# Variants of a minibinder against cytochrome C

The target is cytochrome C from Gammaproteobacteria incertae sedis.

Target sequence: MRREIRYICLGLFLPLSMNGSVQAETDTAAELQDHRQLVEMPAKTRALMRADMQDHLAALTTIFALLADDQYEKAGEVAEQRMGKSTMGKHRESGVPPGRYMPLAMRELGWGMHESASELAEVAKQGDVNKTYTALQKLTAGCVGCHMAYRTR

Starting minibinder: MTEEDKLLLKDYARWASLEGVTLEEAVNDPEKFDEVSAKIFPKFTDEEQERIEELIEQLREEQ

A model of the two together, with the target as the first chain:
């Protein structure tokens, strides 16, 4: 009795695995979409904000360098001069002040950041490493909060 | 008062504070409100300015 090799035709059809892989990859790509809220603003406003964000990052590295050299009061002075409440409204004469294009929740995060920088400036005068790091963490948490929620492009 | 109204009033109060006027002063003294608002209202849209005026008046009536 010849037993024919009829099992091969039924056992070689595995297209479902390929469909499952495509579906899973598609779902993963969709889950990695940028979910930040787009904030629409004039091109000049975006350029001013980008310059400010670059300057804030430069200010932070200067603050860290001064703290590493035990120059606590000078680190606080940089925080106020570059990021503190005294910097609010510096773009008022641009005709496109950034705040009026921001959602109110974004403005709240912006105020929190500038206020935390001014708080760091006052706290740093005490020369206490733990209090200064606490104030610095509050400042940088403000940066994170805004950058995790909003995008300009 | 909605959450959006609270955020707007807080934003106004912070700008006013930089000009040396507290929210309480702006509520209780219409002349101070007008004076500081002339300086800071350009930070707000026209719709937001109108809403700020309404919210301040509501706070005056609640006192």
């Amino acid at each position: 009795m010849r037993r024919e090799i009829r099992y091969i035709c039924l056992g070689l059809f595995l297209p479902l695995s390929m469909n499952g892989s495509v579906q899973a990859e598609t779902d993963t790509a969709a889950e990695l979409q940028d979910h930040r809220q787009l904030v629409e603003m004039p091109a000049k406003t975006r350029a001013l904000m980008r310059a400010d964000m670059q300057d804030h990052l430069a200010a932070l590295t200067t603050i860290f360098a001064l703290l590493a050299d035990d120059q606590y009061e000078k680190a606080g002075e940089v925080a106020e001069q570059r990021m503190g409440k005294s910097t609010m409204g510096k773009h008022r004469e641009s005709g496109v002040p950034p705040g009026r294009y921001m959602p109110l929740a974004m403005r709240e995060l912006g105020w929190g950041m500038h206020e935390s920088a001014s708080e760091l400036a006052e706290v740093a005068k005490q020369g206490d490493v733990n209090k200064t790091y606490t104030a610095l963490q509050k400042l940088t948490a403000g940066c994170v909060g805004c950058h995790m929620a909003y995008r300009t492009r | 008062m909605t959450e959006e109204d609270k955020l707007l009033l807080k934003d106004y109060a912070r700008w006013a504070s930089l000009e040396g006027v507290t929210l309480e002063e702006a509520v209780n003294d219409p002349e101070k409100f007008d004076e500081v608002s002339a300086k800071i209202f350009p930070k707000f849209t026209d719709e937001e300015q109108e809403r700020i005026e309404e919210l301040i008046e509501q706070l005056r009536e609640e006192q």

All structures here are computed models of the binder with its target, and every outcome is a prediction drawn from them, not a measurement.

1. L8→E/W15→S is predicted to bind far more weakly than its parent, the starting design. In the parent's first helix, L8 rests on target L104, and W15 covers target M88, G89 and W111. The variant cannot be placed reliably, plausibly because a charge and a small polar group suit these nonpolar surfaces poorly.

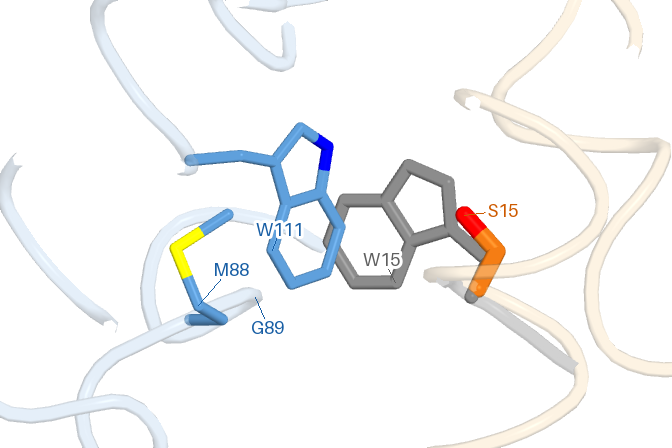
W15→S, overlaid on the parent's pose near target M88, G89 and W111, with the old side chain gray, the new one orange and target residues blue. Here and below, any dashes link polar atoms that lie close in one sampled model; the discussion ignores those that don't recur across predictions.

2. D11→E/R14→L/P42→I is far inferior by the score. Parent D11 forms a salt bridge with target R107 and a hydrogen bond with target W111, while binder R14 pairs with target E108 and E115 and lies against W111. In helix 3, the backbone of binder P42 hydrogen-bonds to target R100. No dependable complex emerges, and leucine's inability to form salt bridges is one possible cause.

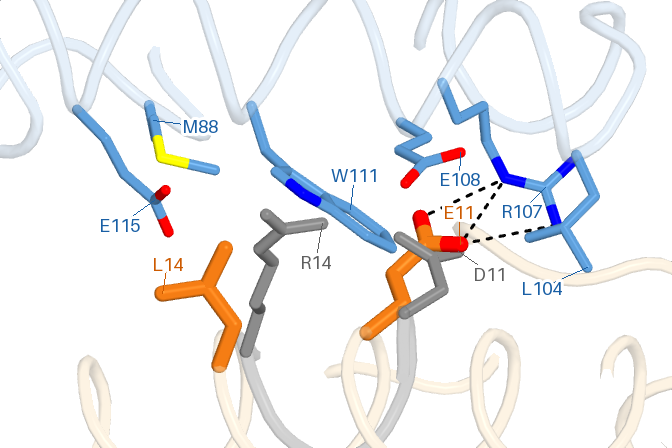
D11→E/R14→L beside target R107, E108, W111 and E115.

3. R14→V/F44→E is predicted to bind more weakly. Valine still touches target W111 but gives up the salt bridges to E108 and E115, and binder K10 also loses its pairing with target E108. Binder loop residue 44, which only grazes target R100 and R107 in the parent, gains a backbone hydrogen bond to R100. That gain apparently does not repay the lost charge pairing.

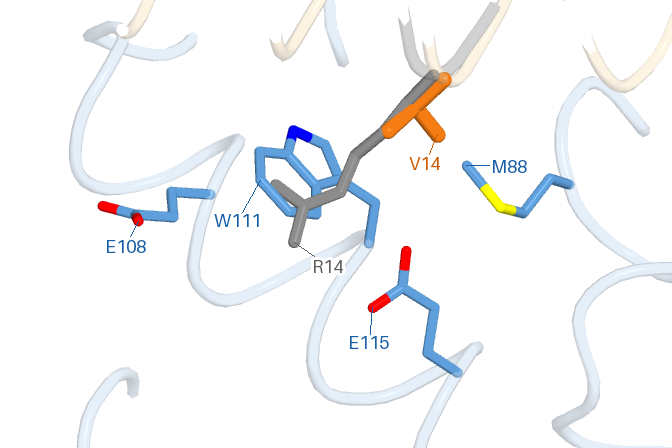
R14→V with target M88, E108, W111 and E115.

4. L7→A/L8→I/P42→I is much inferior by the score and has no well-defined placement. Both parent leucines lie against target L104. Shortening one and reshaping the other may loosen this hydrophobic contact, although the replacement of binder P42 could also contribute.

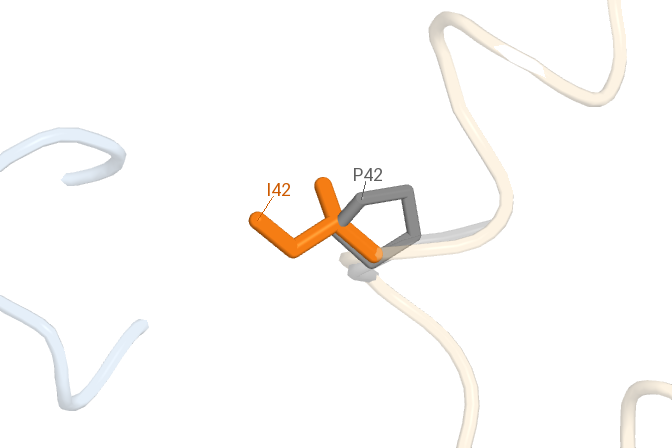
P42→I on the parent's pose, with no target residue near enough to draw.

5. With R14→Y/T45→D, the design is predicted to bind far more weakly. Tyrosine lacks the positive charge that binder R14 offers target E108 and E115, whereas binder T45, in a loop, has only a marginal contact with target R100 to lose. Position 14 is thus the likelier cause, but the variant's model is too uncertain to confirm it.

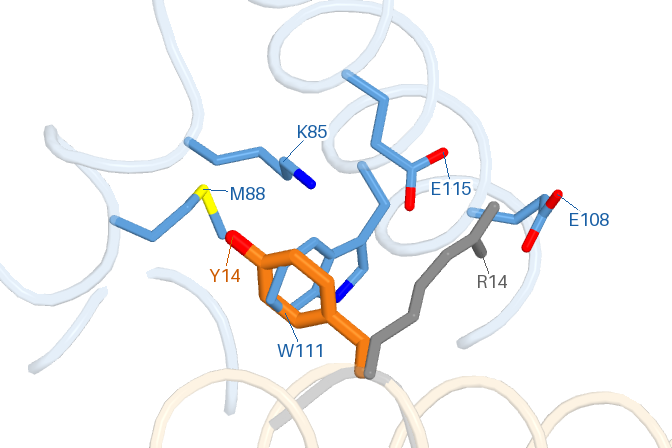
R14→Y on the parent's pose, near target E108, W111 and E115.

6. R14→M/W15→F is inferior by a wide margin in the score. Both new side chains could in principle cover target W111, as the old ones do, yet no reliable arrangement results. Methionine has much of arginine's reach without its charge, which suggests that packing alone is insufficient, though the smaller ring at binder position 15 is not tested separately.

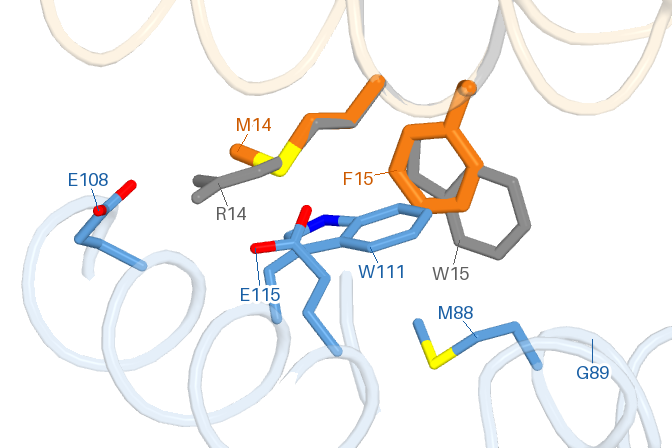
R14→M/W15→F on the parent's pose, with target M88, E108, W111 and E115.

7. L7→R/R14→Y is predicted to bind much more weakly, with no settled position on the target. It puts a charge where binder L7 meets the nonpolar target L104, and again removes the arginine facing target E108 and E115. An arginine two turns earlier on the helix seems to be no substitute.

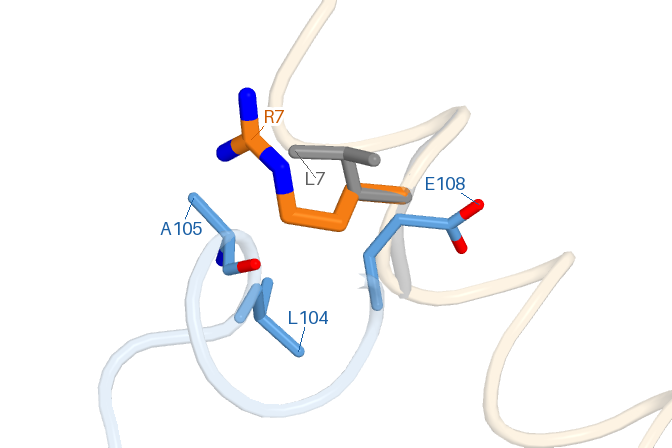
L7→R on the parent's pose, beside target L104, A105 and E108.

8. L7→K/L18→I is far inferior by the score, even with binder R14 intact. Parent L18 sits against target M88 and W111, and parent L7 against target L104. Isoleucine's branch near the backbone may fit the first patch badly, or lysine's charge the second, but the variant yields no trustworthy contacts to distinguish these explanations.

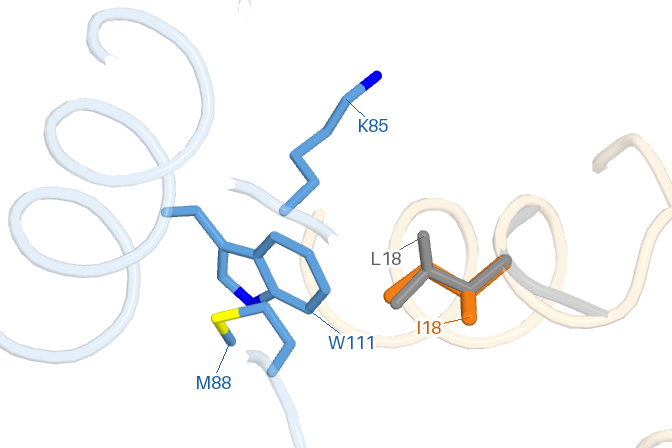
L18→I on the parent's pose, near target K85, M88 and W111.

9. For R14→Y/P42→Q, the prediction is much weaker binding and the complex is poorly defined. Tyrosine cannot reproduce the salt bridges to target E108 and E115. Glutamine could retain proline's backbone bond to target R100, but may alter the local shape of binder helix 3.

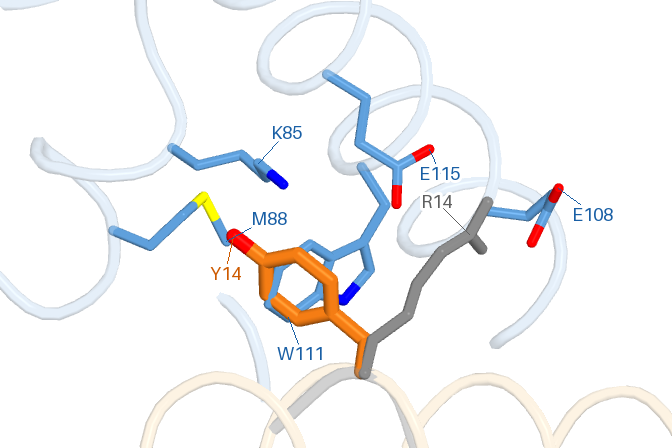
R14→Y overlaid on the parent's pose, with target M88, E108, W111 and E115.

10. L7→D/F44→Q is inferior by the score. Aspartate still lies against target L104, and glutamine remains at the fringe of target R100 and R107. Binder K10 stops packing against target E108, and the packing of binder D11 shifts from target R107 to L104. A carboxylate against a leucine, close to the acidic target E108, is a plausible penalty.

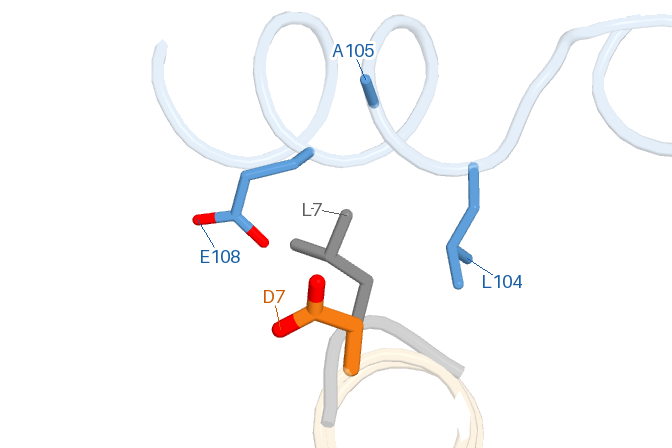
L7→D beside target L104, A105 and E108.

11. E4→N/L18→F/F44→I is predicted to bind far more weakly and gives no reliable complex. Parent E4 merely brushes target L104, and parent F44 is similarly peripheral. Suspicion therefore falls on binder position 18, where a rigid ring may crowd target M88 and W111, though this change is not isolated.

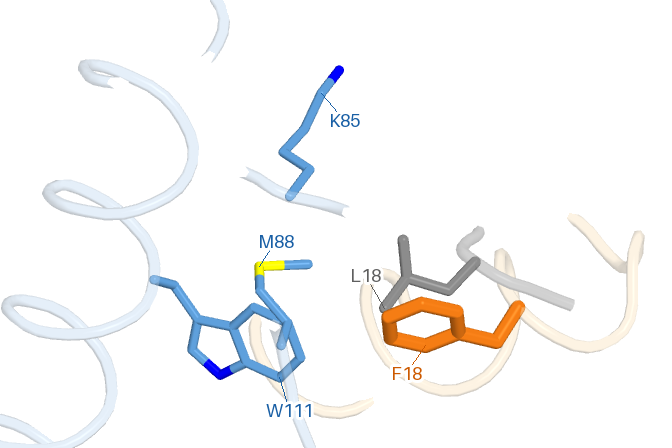
L18→F with target K85, M88 and W111.

12. D11→T/R14→L is greatly inferior by the score. The changes neutralize both the binder aspartate that pairs with target R107 and the binder arginine that pairs with target E108 and E115. Losing this charge complementarity may explain why the variant finds no clear orientation.

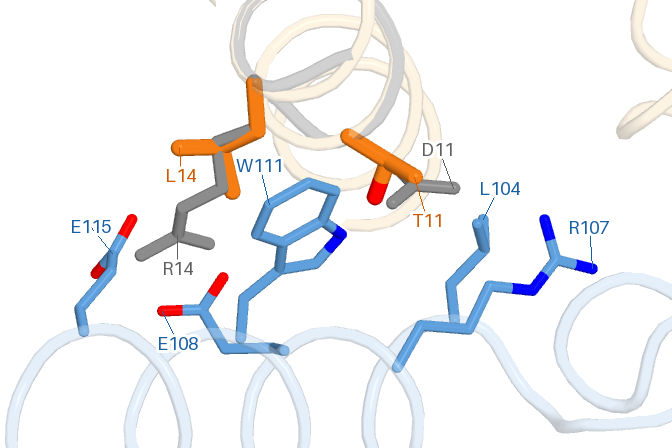
D11→T/R14→L on the parent's pose, near target R107, E108, W111 and E115.

13. R14→Y/W15→F/P42→D is predicted to bind much more weakly than the parent, still the starting design. The changes affect the binder residues on target W111 and the one bonded to target R100, and their new contacts cannot be assigned. Every variant so far lacking binder R14 fares worse, which implicates its salt bridges, although other changes always accompany its loss.

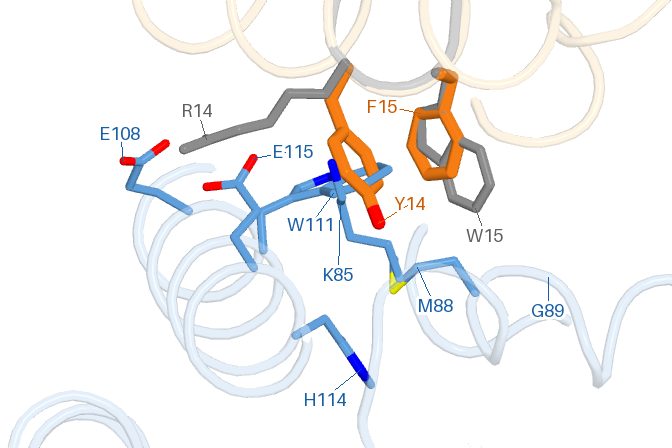
R14→Y/W15→F on the parent's pose, with target M88, E108, W111 and E115.

14. D11→E/W15→F/I40→Y is predicted to bind more tightly and becomes the parent. Binder E11 loses the salt bridge to target R107 but still lies along it, and adds packing to its hydrogen bond with target W111. Binder F15 retains target M88 and W111 while releasing G89. In helix 3, binder Y40 reaches target R92, whereas isoleucine has no steady contact. Binder K39 also meets R92, despite their like charges, and binder L18 trades target M88 for K85. The broader contact with the target loop may supply the gain, but no single change can be credited. E11 and F15 both appear earlier in poor variants lacking R14, so a combined loss need not count against each component.

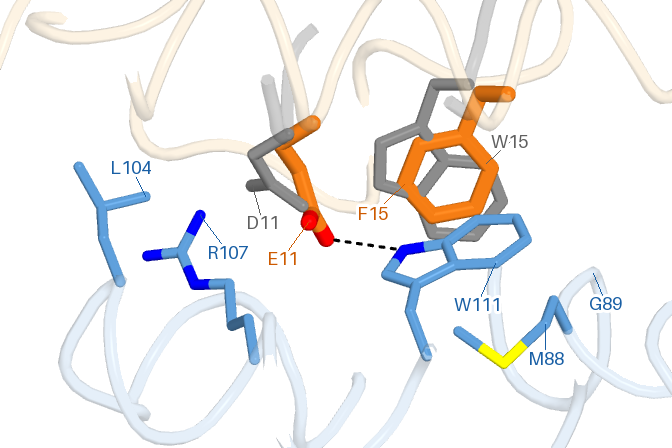
D11→E/W15→F beside target M88, G89, R107 and W111.

15. E11→Q/K43→E is far superior by the score, and both changes are carried forward. Binder Q11 keeps the packing on target R107 and the hydrogen bond to W111, and adds a hydrogen bond to target E108. An amide can donate to this carboxylate, which glutamate would tend to repel. Binder K43 lies against target R92 and bonds to the backbone of target M88 and K90. Its replacement, E43, stays on R92 but bonds to the backbone of target G99, and its own backbone bonds to that of target R100. An acid probably suits these basic surroundings better. Binder D46 gains a salt bridge to R100 as binder P42 loses its bond there, and binder L7 now meets target E108. Either change, or both, may drive the improvement.

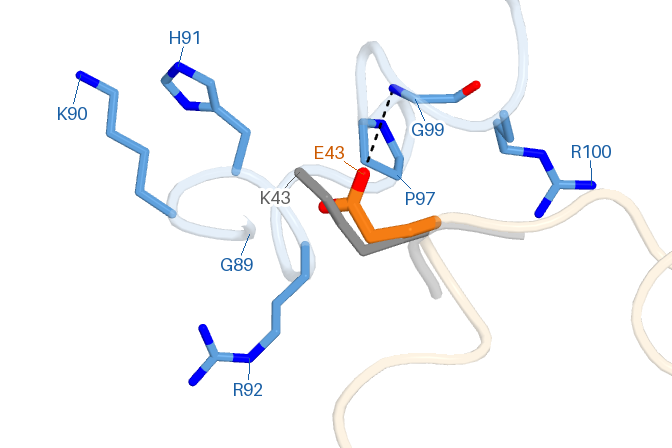
K43→E among target K90, R92, P97, G99 and R100.

16. E35→K/P42→I is predicted to bind more weakly than this new parent. Binder position 35 has no steady target contact in either form. Isoleucine settles against target R92 and P97, which proline scarcely reaches, and binder Q11 gains hydrogen bonds to target R107 and the L104 backbone. However, target W111 loses its hydrogen bond with Q11 and its packing with binder L18, and binder E43 loses its bond to target G99. The added contacts seem to displace more useful ones.

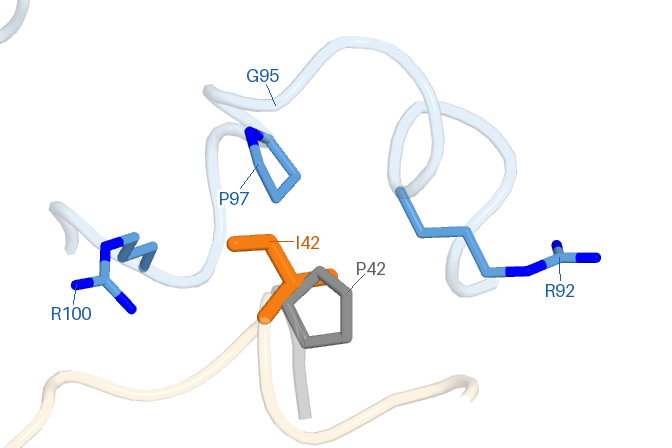
P42→I with target R92, G95, P97 and R100.

17. K39→G/F44→D/T45→E is far inferior by the score, and its placement is uncertain. In the parent, the backbone of F44 bonds to target R100, and binder T45 rests against the same arginine. Acids might seem suitable there, but they join the binder's already acidic E43, D46 and E48. Repulsion within that stretch, or a helix loosened by glycine, could outweigh removing the like charge near target R92.

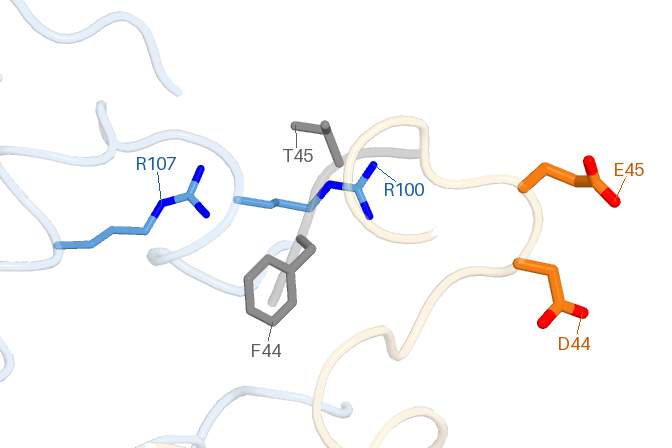
F44→D/T45→E on the parent's pose, near target R100 and R107.

18. K39→L/E43→D is comparable by the score, so the parent is retained. Leucine removes the like charge beside target R92, packs against it and adds a backbone hydrogen bond. The shorter aspartate keeps the bonds to target G99 and R100, while its packing moves from R92 to P97 and G99. These features may be offset in helix 1, where Q11 exchanges its bond to target W111 for one to the L104 backbone, binder R14 loses target E115, and binder F15 leaves target W111.

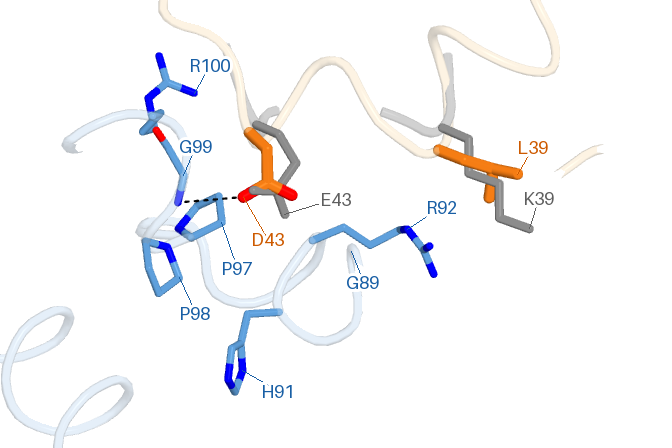
K39→L/E43→D beside target R92, P97, G99 and R100.

The best design overall is variant 15, which carries D11→Q/W15→F/I40→Y/K43→E relative to the start and is predicted to bind far more tightly.

Final sequence: MTEEDKLLLKQYARFASLEGVTLEEAVNDPEKFDEVSAKYFPEFTDEEQERIEELIEQLREEQ

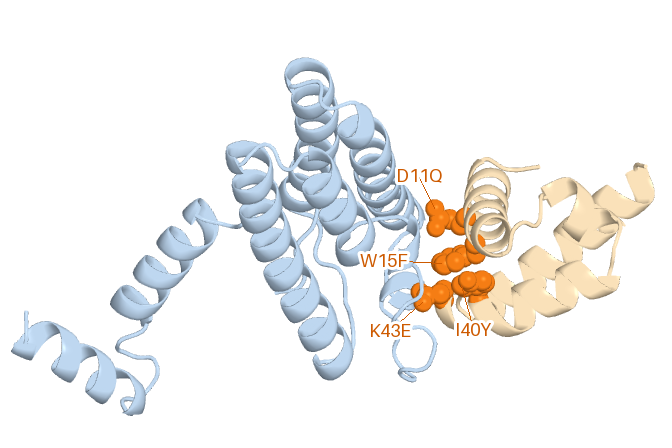
The final complex, with the target pale blue, the binder pale orange and side chains that differ from the start as orange spheres.

The predictions favor a first helix that combines nonpolar packing with matched polar groups around target W111. Binder R14 pairs with target E108 and E115, supported at E108 by binder K10, while a neutral amide at position 11 bonds to both E108 and W111. An aromatic ring at 15 and leucine at 18 cover target M88 and W111, and leucines at 7 and 8 lie against target E108 and L104, respectively.

Along the target stretch from R92 to R100, the favored combination has tyrosine at binder position 40 and an acid at 43 that hydrogen-bonds to the target backbone. Binder F44, T45 and D46 engage target R100, and binder E48 pairs with target R107. Because changes are always tested in groups, the cautions are inferences: the predictions disfavor replacing binder R14, charging positions 7 or 8, reshaping L18, crowding acids into the loop at 44 and 45, and adding peripheral contacts at the expense of those on target W111.